A loop methionine, against which several side chains of the starting binder rested, marked the site on the target, the putative TLR4 regulator and MIR-interacting MSAP from fleas (Pulicidae). All structures and changes in binding described here were predicted, not measured.

Target sequence: MKNFLILVLLCTMKTIVESQIDINELKCLICQVTIDELLDDIGSVDPNKKVNVGNFRLDGSGNANSQKIPYTKSEVYLSDLLDSVCDKMDDYVRAVTKKTQQLTLLRIVSKDGKMNSKMSDVDVIQDGDLNKSLKYYCEGILGENEDEIVKVLLQDTENLHYKVCNELTSLCDEDKMDNEILHGEL

Starting minibinder, 67 residues: SEEEEEARQRELARLRAHLRRPQEYLAELEIMLAESGGKDSDWIIELIIWLRRVIASVKREIAELEQ

The two are predicted to dock like this:
Amino acid sequence: MKNFLILVLLCTMKTIVESQIDINELKCLICQVTIDELLDDIGSVDPNKKVNVGNFRLDGSGNANSQKIPYTKSEVYLSDLLDSVCDKMDDYVRAVTKKTQQLTLLRIVSKDGKMNSKMSDVDVIQDGDLNKSLKYYCEGILGENEDEIVKVLLQDTENLHYKVCNELTSLCDEDKMDNEILHGEL
Amino acid sequence: SEEEEEARQRELARLRAHLRRPQEYLAELEIMLAESGGKDSDWIIELIIWLRRVIASVKREIAELEQ
């Protein structure tokens, strides 16, 4: 009787610890793939596409000098992007790598439009929430940090994964997260 | 109420739209499985199983809202 109770307690403690670590790694991975999807959408826009901002100015000749900005820097575009990007989480699966047993998120269809060949290197996790938690956490990350994410998107998108997922949100530990895993390397 | 019915219809439309990609992926994977001849097909089978569960779950939500 006593040995059975100790075994049950040890099993439950193991499960709790593994679940907590998995959640923290999962949130980091969600942040990384969310940034990937933001950058992909932005990168799909014609860099020469411009929009007018509502400021009116006259130049030295008396002509209206409407200020134009890139479309991807406009409030309309960024608002629509941030409102919709988490729907992309439906295109991802949770998996563990066969060789290293590392948790990962993989897009089912790679960016070239073909089934992602990296799927042969992982075991898909058959979870009960069927990715609803991926969308939920994506929405939480963006909703809690929207103003700061917009500021970074308005400035410079270089190192966006690091700026958002490491610096702004602290979701990714530098020692634990290798950018190569989420940038297409397993 | 009319507001409740409008919200229900919006949710139904969202759920039906949510089925499109999984069904497309499933159809492609089933073709790939048939063409593989059983070679290197374990990952294809795992994705088919996962997609069938996603589709079944979404269809169950639709059926519950239609009642």

Binder helix 1 met that methionine, target M115, through Y25, E28, L29 and M32, and also reached target D90 and D91. Helix 2 lay along the target stretch from M119 to K132. Each trial modified the baseline, the best design up to that point.

Trial 1 combined E46→Q and W50→Y, and predicted binding was greatly improved. Binder E46 had sat near the like charge of target D123; the neutral Q46 hydrogen-bonded to it, probably relieving repulsion. Y50 gave up the tryptophan's contact with target I108, stayed against V93 and V124, and hydrogen-bonded to N131. Both replacements were carried forward, their separate contributions unresolved.

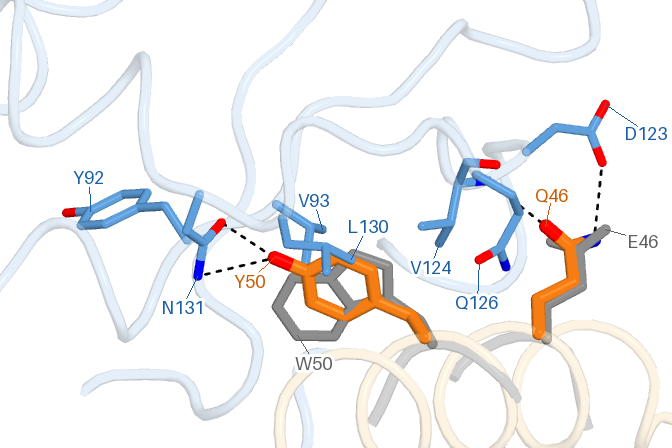
E46→Q and W50→Y near target V93, D123, V124 and N131, with old side chains gray, new ones orange and target residues blue. These views use one predicted model apiece and draw its polar contacts as dashes; the description keeps to bonds found in a majority of the models.

Trial 2 introduced Y25→W and R53→Q, which were expected to strengthen the complex. Binder W25 lost the tyrosine's hydrogen bond to target D91 but covered D91 and M115 as well as I108 and V109, suggesting that a broader ring suited this largely nonpolar patch. Q53 exchanged the arginine's hydrogen bonds to the backbone of target Q126 and D127 for bonds to the Q126 side chain and G128 backbone. Both entered the baseline.

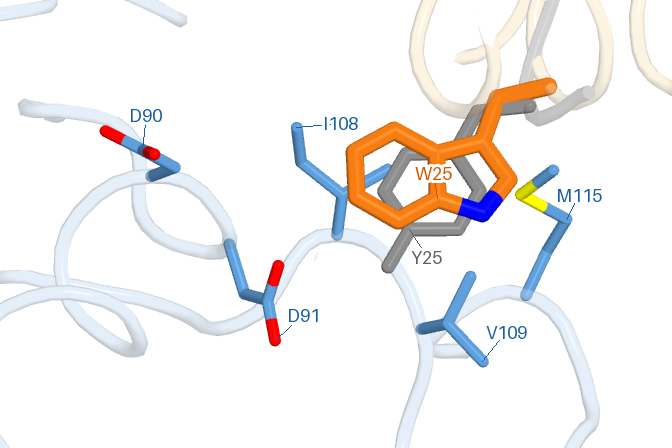
Y25→W near target D91, I108, V109 and M115.

In trial 3, the Q46→L and I49→V variant engaged the modelled target less strongly than the baseline did. Leucine, lacking an amide, lost the hydrogen bonds to target D123 and V124, while the shorter V49 scarcely reached target Q126. Neither replacement was kept.

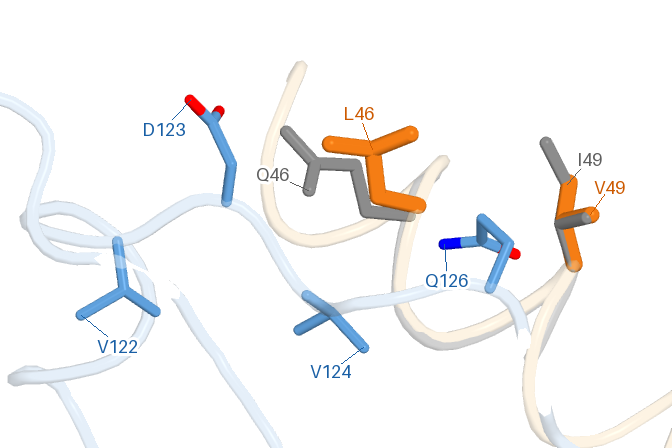
Q46→L and I49→V near target D123, V124 and Q126.

Trial 4 built I49→M and L51→W onto the baseline, giving a much weaker predicted binder. M49 still lay against target Q126 and W51 gained packing on target I108, but binder H18 and E28 lost target D90 and M115, respectively. The added bulk may have disturbed the seating of helix 1. The pair was dropped.

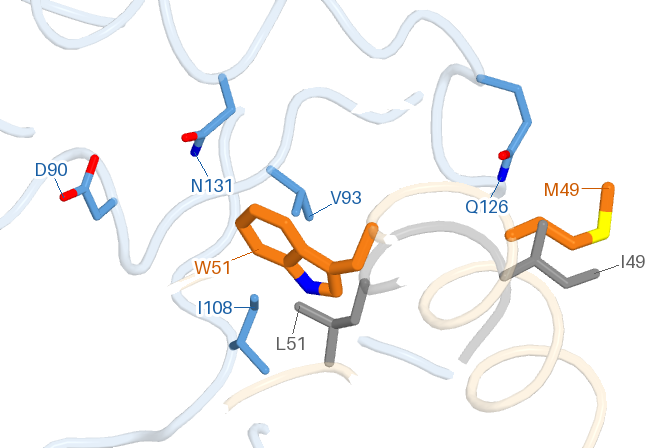
I49→M and L51→W near target V93, I108 and Q126.

The trial 5 binder, bearing H18→R, E28→P and R60→A, was predicted to engage less tightly than the baseline. R18 formed a salt bridge with target D90, but P28 lost target M115, and proline may also have strained the helix. Binder R60 had only grazed target D129. The baseline stood.

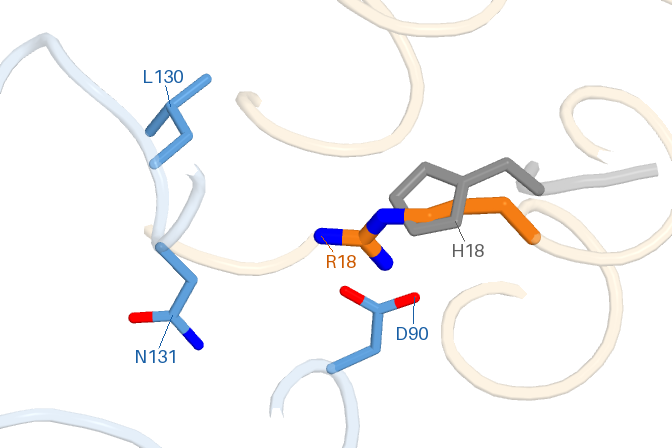
H18→R near target D90, L130 and N131.

Under Q53→Y and R60→A in trial 6, computed binding was impaired. The tyrosine rested on target G128 without the glutamine's hydrogen bonds to Q126 and G128. That loss seemed a likelier cause than removal of the peripheral binder R60, although the two were not separated. Both were discarded.

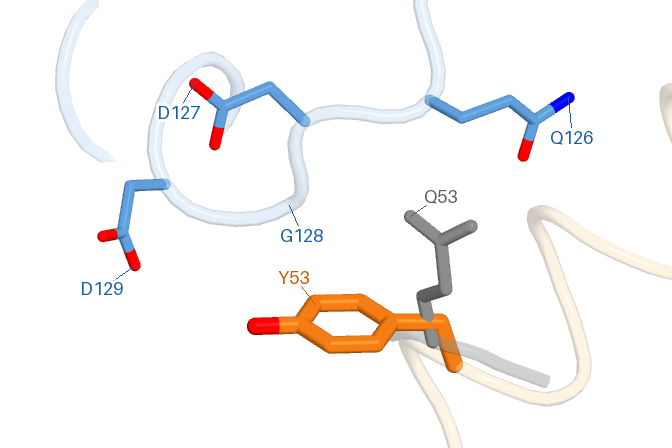
Q53→Y beside the target loop from Q126 to D129.

Trial 7 made D40→N, L47→R and V54→L, which were expected to weaken the complex severely. Binder L47 had lain against nonpolar target I108 and M119; the charged R47 instead met V93 and hydrogen-bonded to Q126. L54 traded target G128 and N131 for L130, and position 40 remained marginal. The binder shifted as a whole, separating its W25 from target M115, and the variant was set aside.

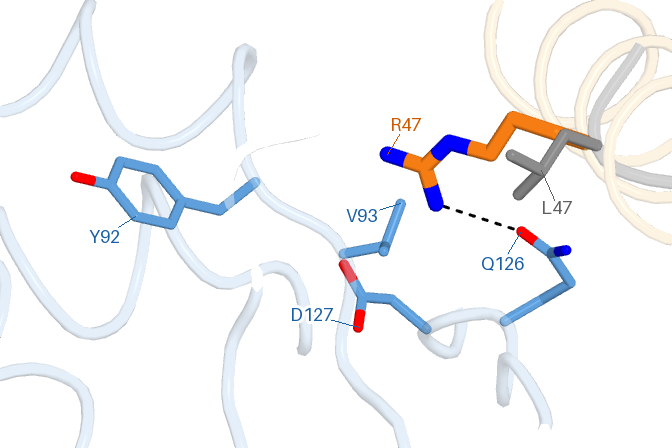
L47→R near target V93 and Q126, with the old binder overlaid on the new pose.

In trial 8, the L47→I, V54→A and E61→R variant was predicted to engage far less strongly than the baseline. I47 kept target M119 but lost I108, and the small A54 no longer reached target G128 or N131. Reversing the charge at binder position 61 removed a salt bridge to target K132. None was retained.

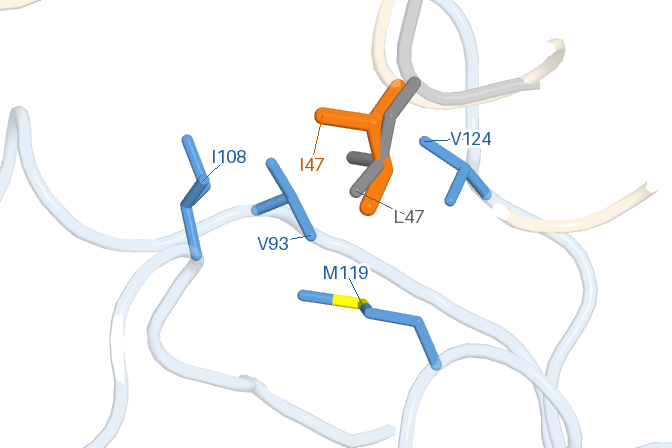
L47→I near target V93, I108, M119 and V124.

Trial 9 built R21→A and E28→K onto the baseline and yielded a weaker predicted binder. Binder R21 had only brushed target D91, whereas E28 had packed against M115. In the variant, neither K28 nor W25 held that methionine, which may explain the decline. The baseline was unchanged.

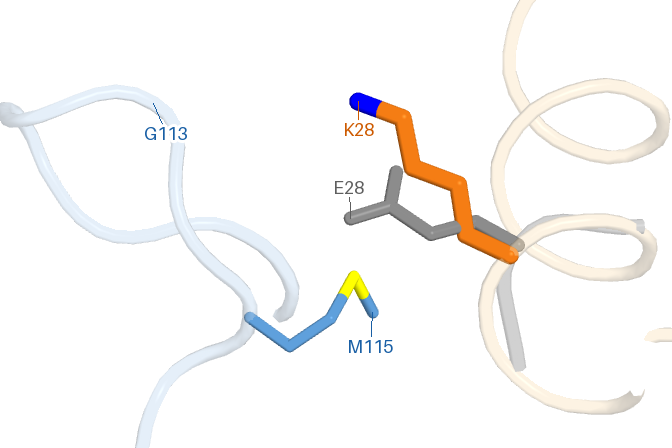
E28→K near target G113 and M115.

The trial 10 binder, bearing Q53→N and A56→P, engaged less tightly in the model. Asparagine, one carbon shorter than glutamine, apparently could not span the gap to hydrogen-bond with target Q126 and G128. Binder position 56 had no stable target contact before or after, though proline may have distorted helix 2. Neither was adopted.

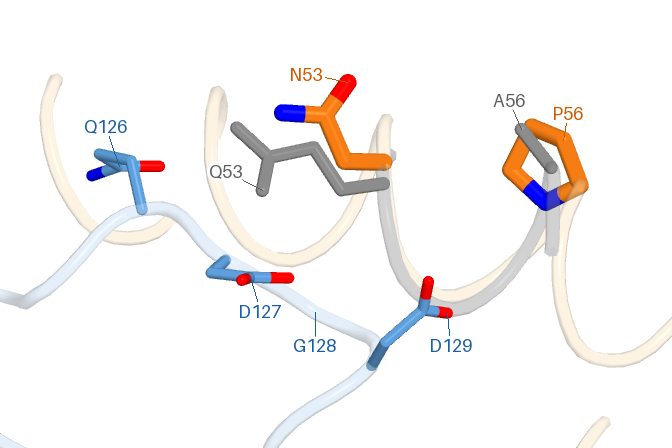
Q53→N and A56→P with target Q126, D127, G128 and D129.

With D42→A and Y50→R in trial 11, predicted binding was greatly impaired. A42 lost the salt bridge to target K98. R50 kept target V93 and bonded to the Y92 backbone, but gave up the tyrosine's contacts with V124, the Q126–G128 loop and N131, suggesting that a flexible cation substituted poorly for the ring. Binder Q46 and Q53 also lost hydrogen bonds, and the pair was rejected.

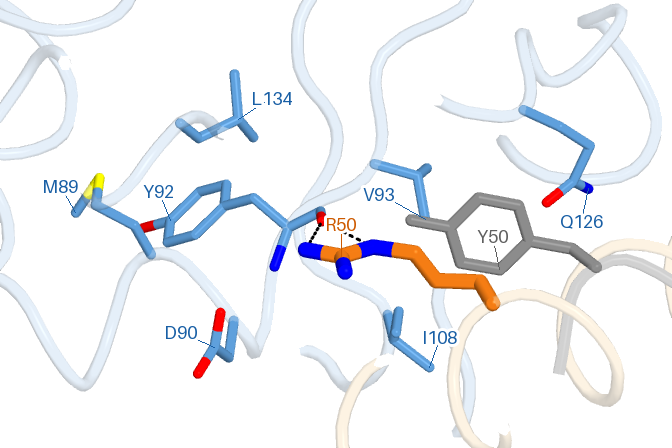
Y50→R near target Y92, V93 and Q126.

Trial 12 introduced L29→A, Q46→E and Q53→E, which were expected to weaken the complex markedly. A29 largely withdrew from target M115, and E46 again placed a negative charge beside target D123. E53 lost the hydrogen bonds to the target loop, whose acidic D127 and D129 may have repelled it. The baseline remained.

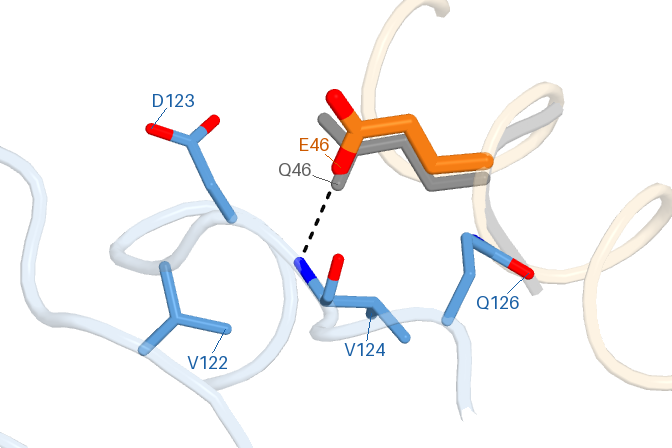
Q46→E near target D123, V124 and Q126.

In trial 13, the L47→I and E61→R variant was computed to engage less strongly than the baseline and was not kept. Contacts with target I108 and K132 were lost again. The decline was smaller than in trial 8, which differed only by V54→A, so binder V54 appeared to contribute, at least in that background.

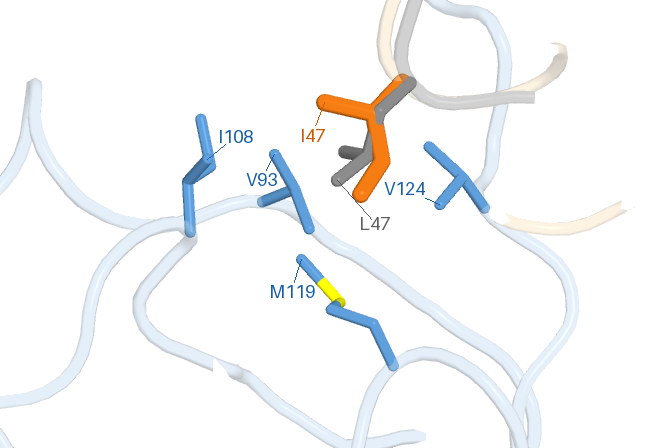
L47→I with target I108 and M119.

Trial 14 built L29→V, Y50→W and E61→Q onto the baseline, producing a weaker predicted binder. V29 still touched target M115. W50 added packing on target I108 but lacked the hydrogen bond to N131, and neutral Q61 could not form the salt bridge to target K132. The extra packing apparently did not offset these losses, and the replacements were dropped.

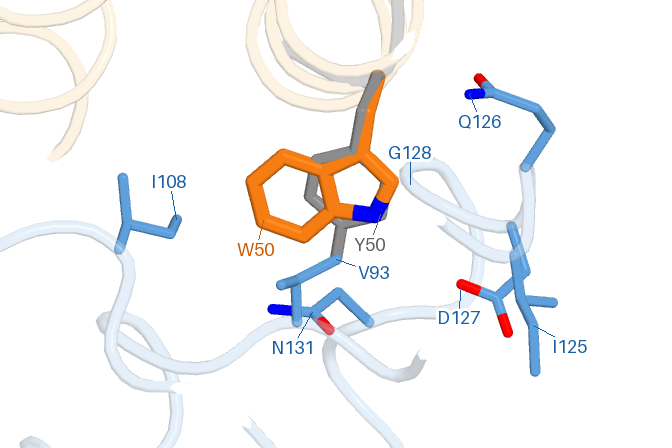
Y50→W near target V93, I108, Q126 and N131.

The trial 15 binder, bearing E6→R, A17→G and P22→S, was predicted to engage more tightly than the baseline. None of these helix 1 positions made stable target contact before or after, so direct contacts did not explain the gain. The helix may have settled differently: binder R14 gained a salt bridge to target D90 and packing on D87 and K135, while some contacts elsewhere lapsed. All three were retained.

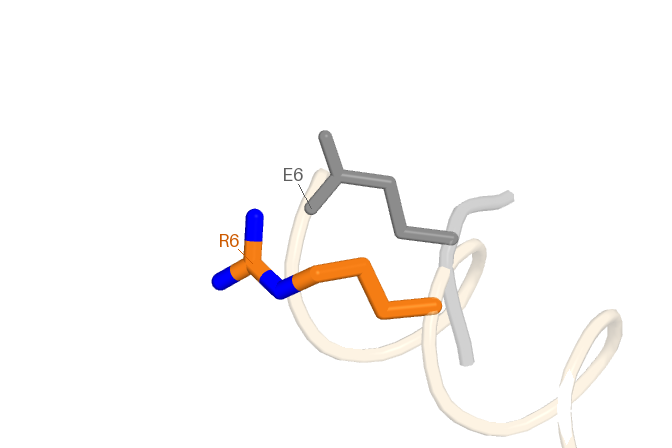
E6→R, with the old binder overlaid on the new pose and no target residue near enough to draw.

The best design overall carried E6→R, A17→G, P22→S, Y25→W, E46→Q, W50→Y and R53→Q. Its predicted binding was far better than at the start, and its interface was modelled with confidence.

Final sequence: SEEEERARQRELARLRGHLRRSQEWLAELEIMLAESGGKDSDWIIQLIIYLRQVIASVKREIAELEQ

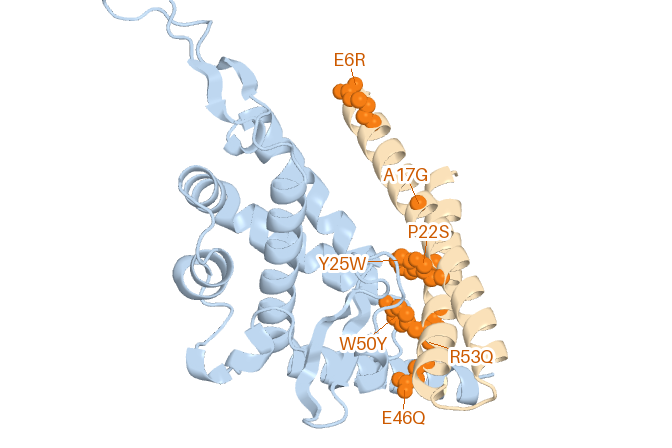
The final complex, with the target pale blue, the binder pale orange and side chains differing from the start as orange spheres.

The predictions favored nonpolar packing around target I108, V109, M115 and M119, supplied by a broad ring at binder position 25 and leucine at 47, with support from E28, L29, M32 and W43. Along the acidic target stretch from D123 to D129, they favored neutral hydrogen-bonding side chains: glutamine at binder positions 46 and 53 and tyrosine at 50, with valine nearby at 54. Acidic residues at binder positions 42 and 61 suited target K98 and K132, while R14, H18 and R21 complemented target D90 and D91.

Disfavored designs carried acids or non-amide side chains at 46 or 53, a shorter amide at 53, arginine at 47, 50 or 61, tryptophan at 51, alanine at 54, or new prolines within the helices. Because replacements were made in groups, these preferences for individual positions remained inferences.